The target is an EthD domain-containing protein from Bacteroidota.

Target sequence: MIKFTFLVQKLPGMSLDEFVDYHKNKHAPLFCSIPETELYVRKYVVNHPIVAEGFPKPIYDAVVEISFDSFEDFNTFFSSENYLTKVHPDEPNFFDTSNYIAMANNETVVKAGA

Starting nanobody binder, numbered sequentially rather than by an antibody scheme: QVQLVESGGGLVQAGDSLTLSCAASGRTDSIKVMGWFRQHPGKEREFVASIIWSNGYTYYADSVKGRFTISRDDVKNMVYLQMNSLKPEDTAVYYCAASLFVLGFESPNNFAYWGQGTQVTVSS

Computed backbone of the complex, before any changes:
């Protein structure tokens, strides 16, 4: 299982509250609505950084984690007709698609959750 | 390893057309996306166009949509950028890029392989 992490910034003209609402209530349900999500996506987590006193201001507005069984499944999902025609076109409605970062991760659980 | 070599840049006048070519070599069977990016003096690279290799779907920056066309020759492992109605604002170094992954094909951060670049200069 491979975890992919995406670091994104909201559109400049969108407030943080609008971005978080759109991401959680529009885009994420859309992402989950296509059949390929059930087939290939093993875990899908959206993190929205918060402003915490004494911490640096976040550079990114969302940290998205999507897990697949393989790189092949990742590429099959993201090249699928439903992703490219239904999900991908919604991305520029809420985040800057020209400047986000994606990375693949090996996950090591050092201490399991309680 | 993937190697990319651009060609076809040059000096043209506003309103002219120009075709850029990019030849891919090495492990070309692993390429999933090819694209064109450009860099204005003192600026970061910006998206111009990309093409998904498996299905031929194309994507364009708003600033070039309707004027530029990306295309491919999958037998020769070539990608092309046809640039019509060129403007002085199109003056930049143009880079060919390739990715082994489909996601992020409008962001330069998600391309691992880059050509050396070819200069396009559009005089007014």
């Amino acid at each position: 299982m491979i975890k992919f992490t995406f670091l994104v910034q909201k559109l400049p003209g969108m407030s943080l509250d609008e971005f978080v609402d759109y991401h959680k209530n529009k885009h994420a349900p859309l992402f989950c609505s296509i059949p390929e999500t059930e087939l290939y996506v093993r875990k899908y987590v959206v993190n929205h950084p918060i402003v915490a006193e004494g911490f640096p201001k976040p550079i990114y507005d969302a940290v998205v984690e999507i897990s697949f069984d393989s790189f092949e499944d990742f590429n099959t999902f993201f090249s699928s007709e439903n992703y490219l025609t239904k999900v991908h076109p919604d991305e520029p409605n809420f985040f800057d698609t020209s400047n986000y970062i994606a990375m693949a991760n090996n996950e090591t659980v050092v201490k399991a959750g309680a | 390893q993937v190697q990319l070599v651009e060609s076809g840049g040059g000096l043209v006048q506003a309103g002219d057309s120009l075709t850029l070519s990019c030849a891919a070599s090495g492990r070309t069977d692993s390429i999933k996306v090819m694209g064109w990016f450009r860099q204005h003096p003192g600026k970061e690279r910006e998206f111009v166009a990309s093409i998904i290799w498996s299905n031929g779907y194309t994507y364009y920056a708003d600033s070039v949509k309707g004027r530029f066309t990306i295309s491919r020759d999958d037998v020769k492992n070539m990608v092309y950028l046809q640039m019509n109605s060129l403007k002085p604002e199109d003056t930049a170094v143009y880079y060919c890029a390739a990715s082994l992954f489909v996601l992020g094909f409008e962001s330069p951060n998600n391309f691992a392989y880059w050509g050396q670049g070819t200069q396009v200069t559009v005089s007014s």

Every structure and outcome here reflects a computational model's view of the interface, and none was measured in a lab.

## Design 1

What happens when the binder's Val102, in the CDR3 loop, changes to Met?

Predicted affinity rises. Methionine keeps valine's backbone hydrogen bond to target Asn75 and its contacts with Phe78 and Ser79, and also rests against Asn75. A longer, flexible side chain probably fits this helical surface more fully. Elsewhere, binder Asn110 gains contact with target Tyr100, while a contact with target Phe6 and a hydrogen bond to target His88 disappear. This design becomes the template, the basis for further replacements.

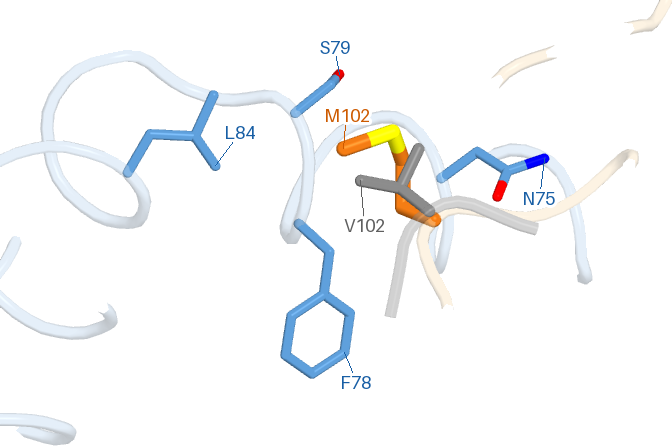
Val102 to Met beside target Asn75, Phe78 and Ser79, with the old side chain gray, the new one orange and target residues blue. Dashes in these pictures mark polar contacts in a single prediction; only those that persist from model to model count as bonds in the text.

## Design 2

How does the binder fare with Lys32 to His in CDR1 and Tyr57 to Ala in CDR2?

It is predicted to bind worse than the template. Histidine touches target Asn75 as lysine does, but alanine gives up tyrosine's hydrogen bond to target Glu81 and its packing against Leu84 and Thr85. The missing ring is the likelier cause, though the replacements are not tested separately.

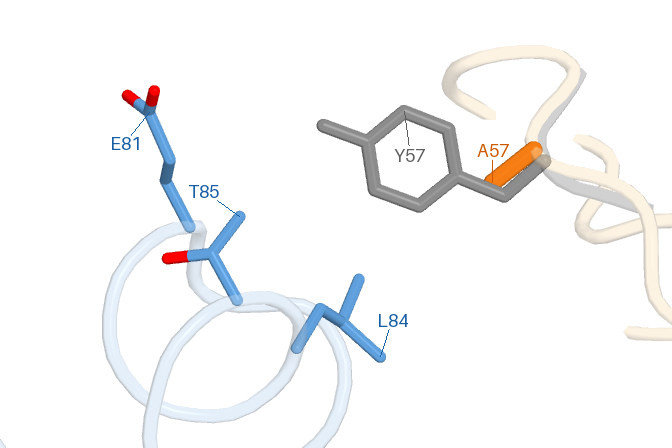
Tyr57 to Ala, with target Glu81, Leu84 and Thr85.

## Design 3

What comes of Met102 to Gln and Pro108 to Gln, both in CDR3?

The result is a large predicted loss. Binder Gln102 reaches the same residues as methionine, and position 108 still only grazes target Ser98, so these contacts explain little. A polar amide may suit target Phe78 poorly, or the loop may miss proline's stiffness.

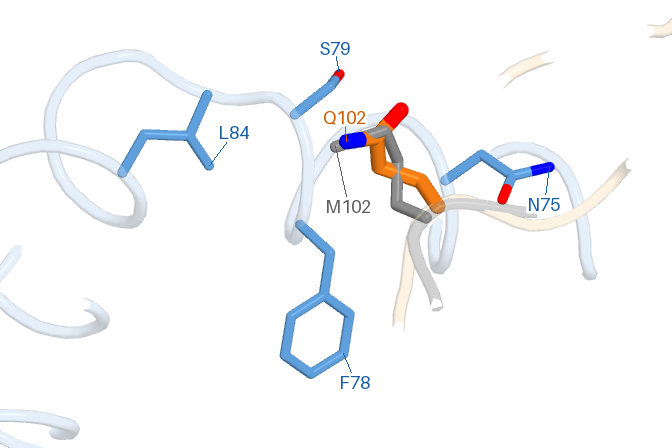
Met102 to Gln, with target Asn75, Phe78 and Ser79.

## Design 4

What if CDR3 takes Leu103 to Pro and Phe105 to Pro?

Predicted affinity falls sharply. Binder Pro103 touches more target residues than leucine does, namely Phe6, Phe74, Phe78 and Tyr100. However, position 105 loses target Leu84, and binder Met102 no longer packs against target Asn75 or Ser79. Two prolines so close together may distort the loop.

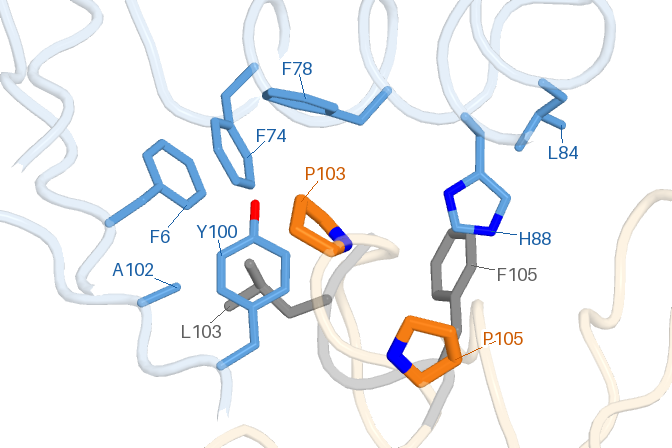
Leu103 to Pro and Phe105 to Pro, with target Phe6, Phe74, Leu84 and His88.

## Design 5

What is the effect of Tyr59 to Lys in CDR2 with Phe101 to His in CDR3?

Predicted binding is about the same, and the template stays. Binder Lys59 trades packing against target His88 for a hydrogen bond. Binder His101 keeps a ring against target Phe71 and adds a hydrogen bond to Asn75. These gains may be offset by lost bonds to target Glu81 and Tyr100.

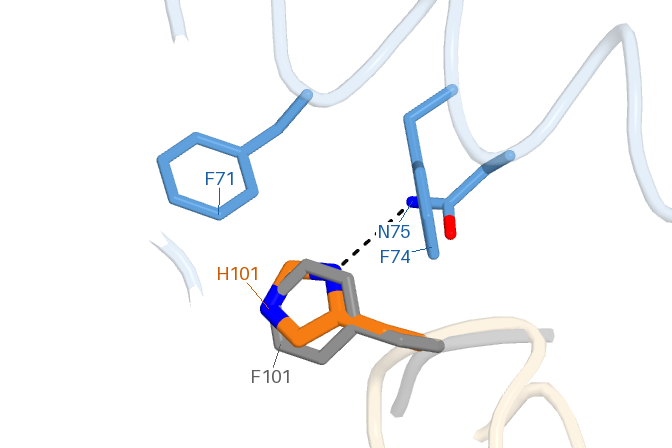
Phe101 to His, with target Phe71, Phe74 and Asn75.

## Design 6

How do Phe101 to Lys and Asn109 to His in CDR3 compare with the template?

The predicted effect is strongly negative. Binder Lys101 still reaches target Phe71, but offers a charged chain instead of an aromatic ring. Binder His109 keeps the hydrogen bond to target Asn99 and loses the one to the Tyr100 backbone. Either replacement could be responsible.

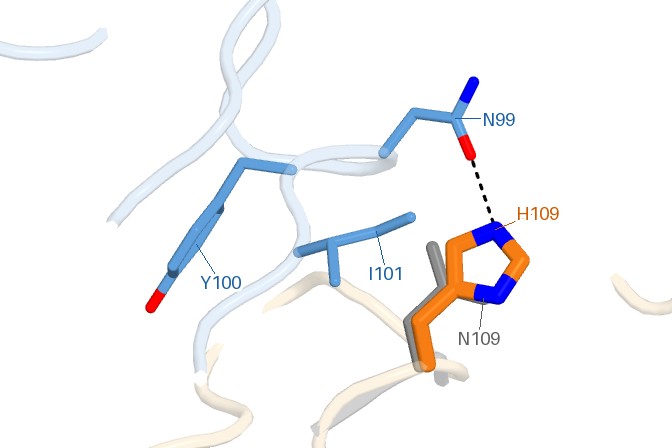
Asn109 to His, with target Asn99, Tyr100 and Ile101.

## Design 7

What about Phe101 to Val with Pro108 to Asn?

The pair is predicted to diminish binding. Binder Val101 loses target Phe71 and only brushes Phe74 and Asn75, while position 108 remains at the fringe of target Ser98. Valine may be too short to stand in for the ring. A hydrogen bond from binder Glu106 to target Thr97 also goes.

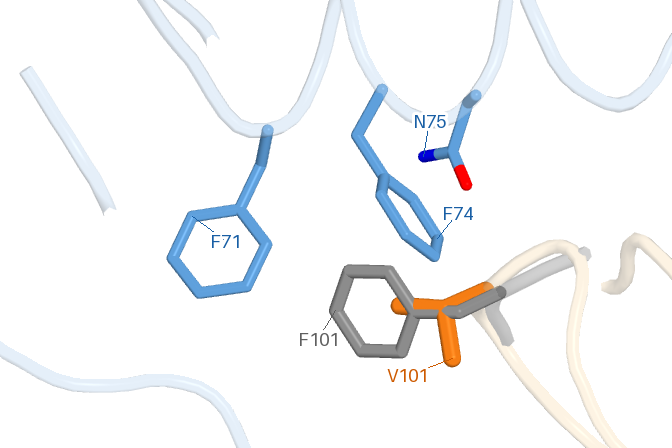
Phe101 to Val, with target Phe71, Phe74 and Asn75.

## Design 8

What follows from Tyr59 to Leu in CDR2 and Phe105 to Leu in CDR3?

Together they are predicted to boost binding, and both join Met102 in the template. Binder Leu59 keeps the contact with target His88, whereas Leu105 leaves target Leu84 and scarcely meets His88. Binder Asn55 gains a hydrogen bond to the backbone of target Ser79, and binder Tyr57 loses its bond to target Glu81. The contacts offer no clear explanation, though smaller side chains may let the loops settle differently.

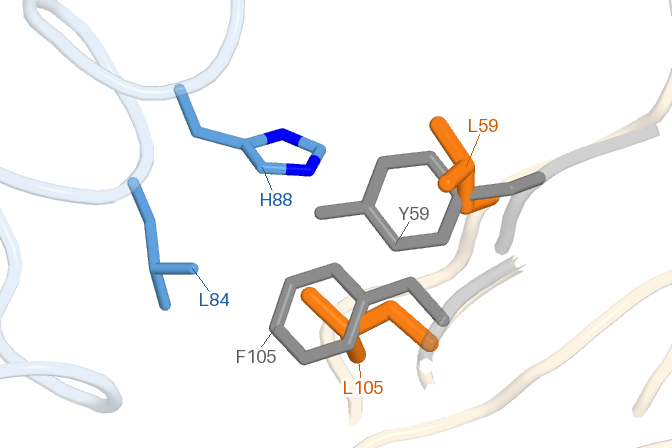
Tyr59 to Leu and Phe105 to Leu, with target Leu84 and His88.

## Design 9

How does the new template respond to Leu103 to Phe and Asn110 to Pro in CDR3?

Predicted affinity falls steeply. Binder Phe103 keeps leucine's contacts and adds target Phe6, but Pro110 loses asparagine's hydrogen bonds to the backbone of target Tyr100 and Ala102. Binder Ser107 and Asn109 each lose a bond too. Damage to this polar network plausibly outweighs the extra packing.

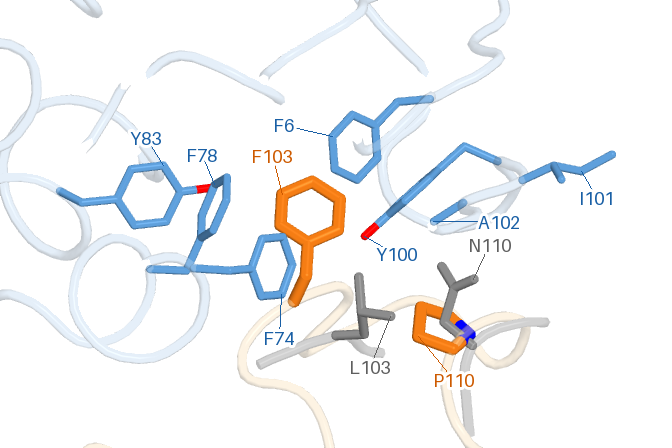
Leu103 to Phe and Asn110 to Pro, with target Phe6, Phe74, Tyr100 and Ala102.

## Design 10

What does Glu106 to Leu in CDR3 do alone?

It brings a large predicted loss. Glutamate both touches target Thr97 and hydrogen bonds to it, while leucine only touches it. This part of the target's loop appears to need a polar partner.

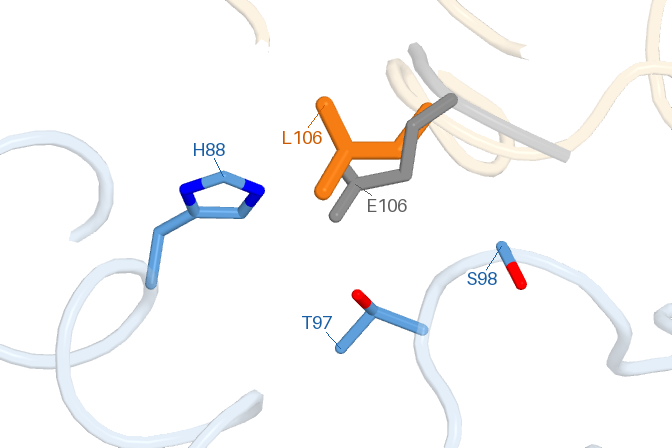
Glu106 to Leu, with target His88, Thr97 and Ser98.

## Design 11

What if the replacement is Met102 to Pro?

The design is predicted to bind far worse. Proline still lies against target Asn75, Phe78 and Ser79, but the backbone hydrogen bond to Asn75 is gone. Proline has no backbone NH to donate and restricts the loop's shape, which probably accounts for the drop.

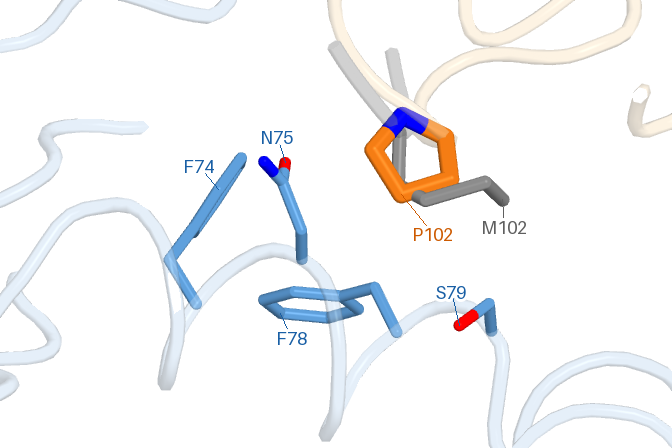
Met102 to Pro, with target Asn75, Phe78 and Ser79.

## Design 12

And what of Met102 to Trp?

Its predicted effect is strongly negative. The binder can no longer be placed reliably, so there are no new contacts to compare. The bulky, rigid rings may not fit where methionine lies along target Asn75, Phe78 and Ser79.

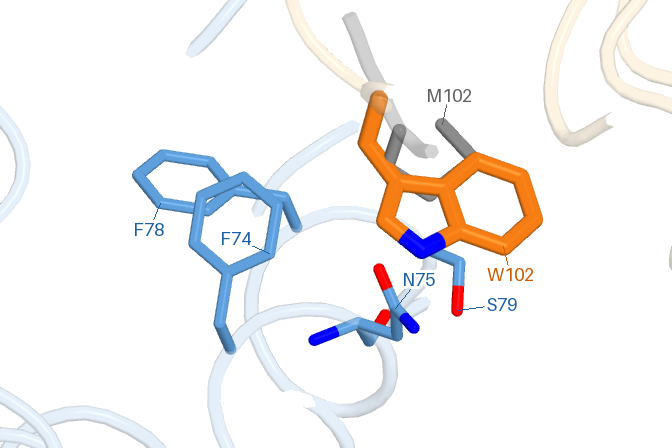
Met102 to Trp, with target Asn75, Phe78 and Ser79.

## Design 13

How do Tyr57 to Asn in CDR2 and Ser107 to His in CDR3 turn out?

They give a large predicted loss, with no dependable binding arrangement. In the template, binder Tyr57 rests on target Leu84, and binder Ser107 sits against target Ser98 and Tyr100, hydrogen bonding to the latter's backbone. Lost packing at the first site or crowding at the second could be the cause.

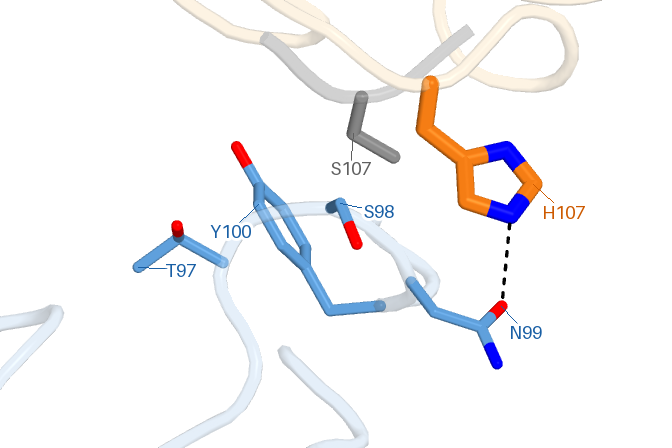
Ser107 to His, with target Ser98, Asn99 and Tyr100.

## Design 14

What results from Leu103 to Ile with Ser107 to Phe?

Predicted affinity falls a long way, and the binder's position becomes uncertain. Phenylalanine may be too large for serine's place beside target Ser98 and Tyr100. Isoleucine's different branching could also upset the fit that leucine has with target Phe74 and Ala102.

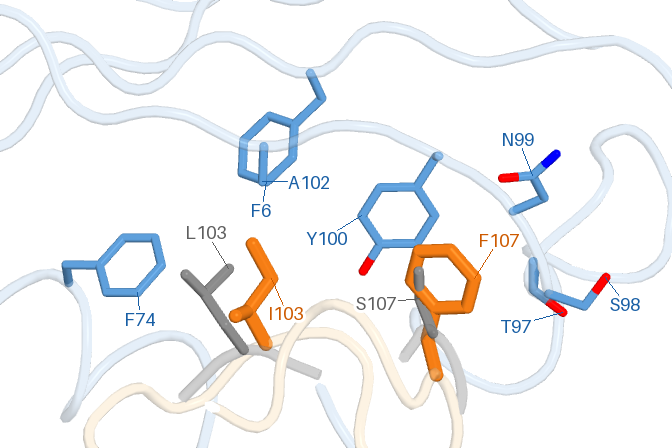
Leu103 to Ile and Ser107 to Phe, with target Phe74, Ser98, Tyr100 and Ala102.

## Design 15

How does Ser107 to Leu fare by itself?

It is predicted to bind worse. Leucine keeps contact with target Ser98 and Tyr100 but lacks serine's hydrogen bond to the Tyr100 backbone. Neighboring bonds to target Thr97 and Asn99 also vanish, suggesting that the small, polar serine helps seat this whole stretch of CDR3.

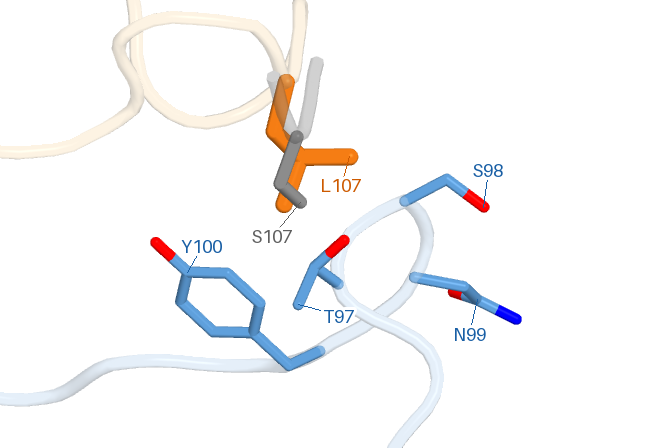
Ser107 to Leu, with target Thr97, Ser98, Asn99 and Tyr100.

## Design 16

What is the outcome of Glu106 to Thr?

The predicted effect is negative. Threonine hydrogen bonds to the backbone of target Thr97 but loses glutamate's packing there, and binder Ser107 loses contact with target Ser98. The loss is milder than with leucine at 106, consistent with both polarity and reach mattering.

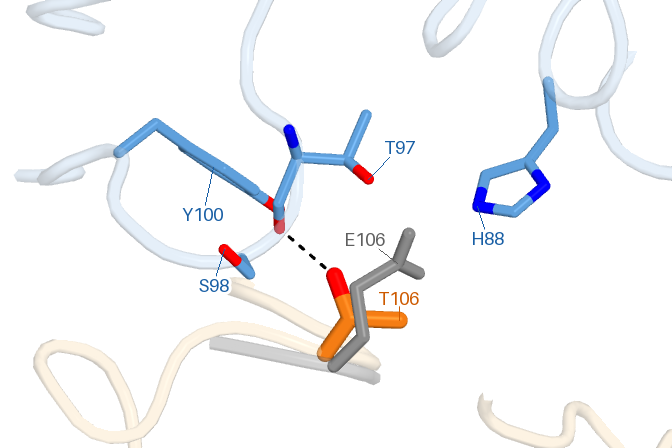
Glu106 to Thr, with target His88, Thr97 and Ser98.

## Design 17

What happens with Leu59 to Tyr, restoring the starting residue, plus Ser107 to Pro?

Predicted affinity falls. Tyrosine contacts target His88 as leucine does. Proline keeps serine's packing but loses the hydrogen bond to target Tyr100, and binder Asn55 and Asn109 lose their bonds as well. The pattern resembles Ser107 to Leu, although the tyrosine may contribute.

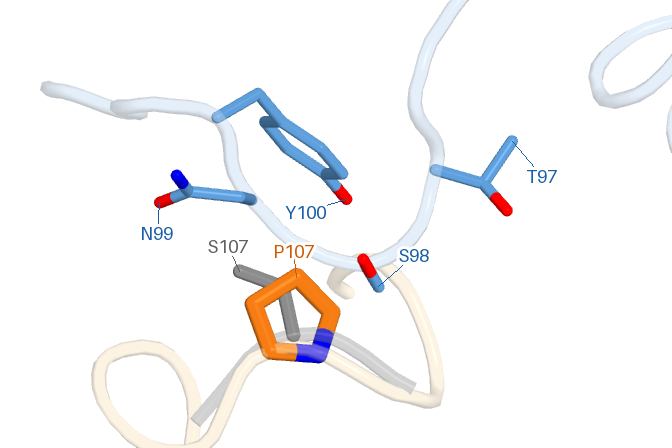
Ser107 to Pro, with target Ser98, Asn99 and Tyr100.

## Design 18

What does Phe101 to Ile do in CDR3?

It is predicted to diminish binding. Like valine, isoleucine loses target Phe71 and only skims Phe74 and Asn75. Binder Leu103 picks up target Phe6, Phe78 and Tyr100, but these contacts apparently cannot make up for the pairing of aromatic rings.

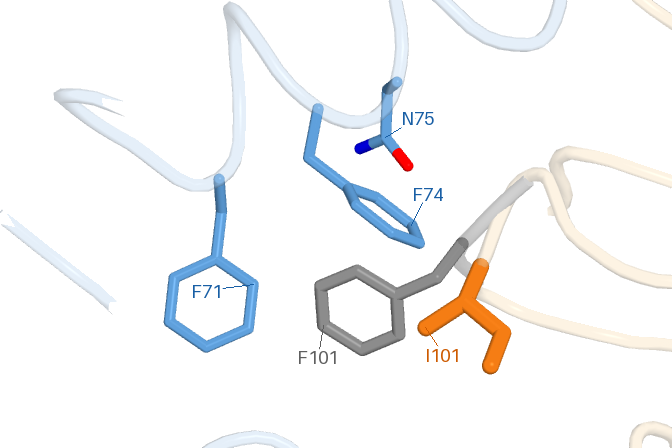
Phe101 to Ile, with target Phe71, Phe74 and Asn75.

## What does this target want from a binder?

The best design overall is design 8, which carries Tyr59 to Leu, Val102 to Met and Phe105 to Leu. It is predicted to bind better than the starting nanobody, and its interface is modelled with confidence.

Final sequence: QVQLVESGGGLVQAGDSLTLSCAASGRTDSIKVMGWFRQHPGKEREFVASIIWSNGYTLYADSVKGRFTISRDDVKNMVYLQMNSLKPEDTAVYYCAASLFMLGLESPNNFAYWGQGTQVTVSS

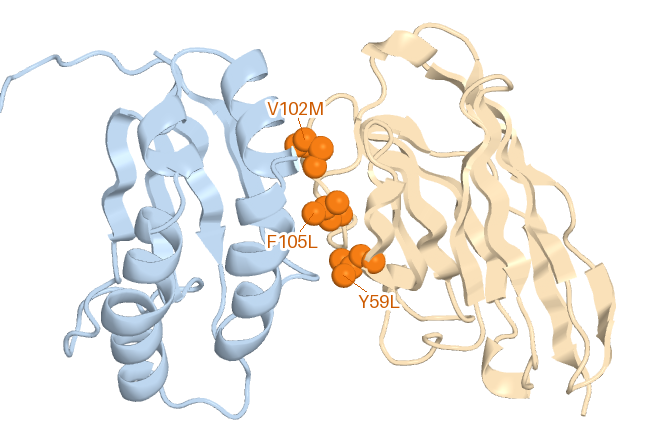
The final complex, with the target pale blue, the binder pale orange and side chains that differ from the start as orange spheres.

The predictions favor a CDR3 with a hydrophobic stretch followed by a polar one. In the first, binder position 101 does best with a ring against target Phe71. Position 102 favors flexible methionine along target Asn75, Phe78 and Ser79, with its backbone hydrogen bond intact, while binder Leu103 covers target Phe74 and Ala102.

In the polar stretch, binder Glu106, Ser107, Asn109 and Asn110 hydrogen bond to the target segment from Thr97 to Ala102, often through its backbone. Single replacements support a long polar side chain at 106 and a small one at 107. The evidence for the two asparagines comes only from pairs.

In CDR2, the predictions favor keeping Tyr57 against target Leu84, again on paired evidence. Leucines at binder positions 59 and 105, near target His88, are favored together, and neither can be credited alone.

The predictions disfavor proline or tryptophan at binder position 102, branched aliphatic residues at 101, bulk at 107, and trading the polar stretch's hydrogen bonds for packing. Every design that adds a proline to CDR3 is predicted to bind worse.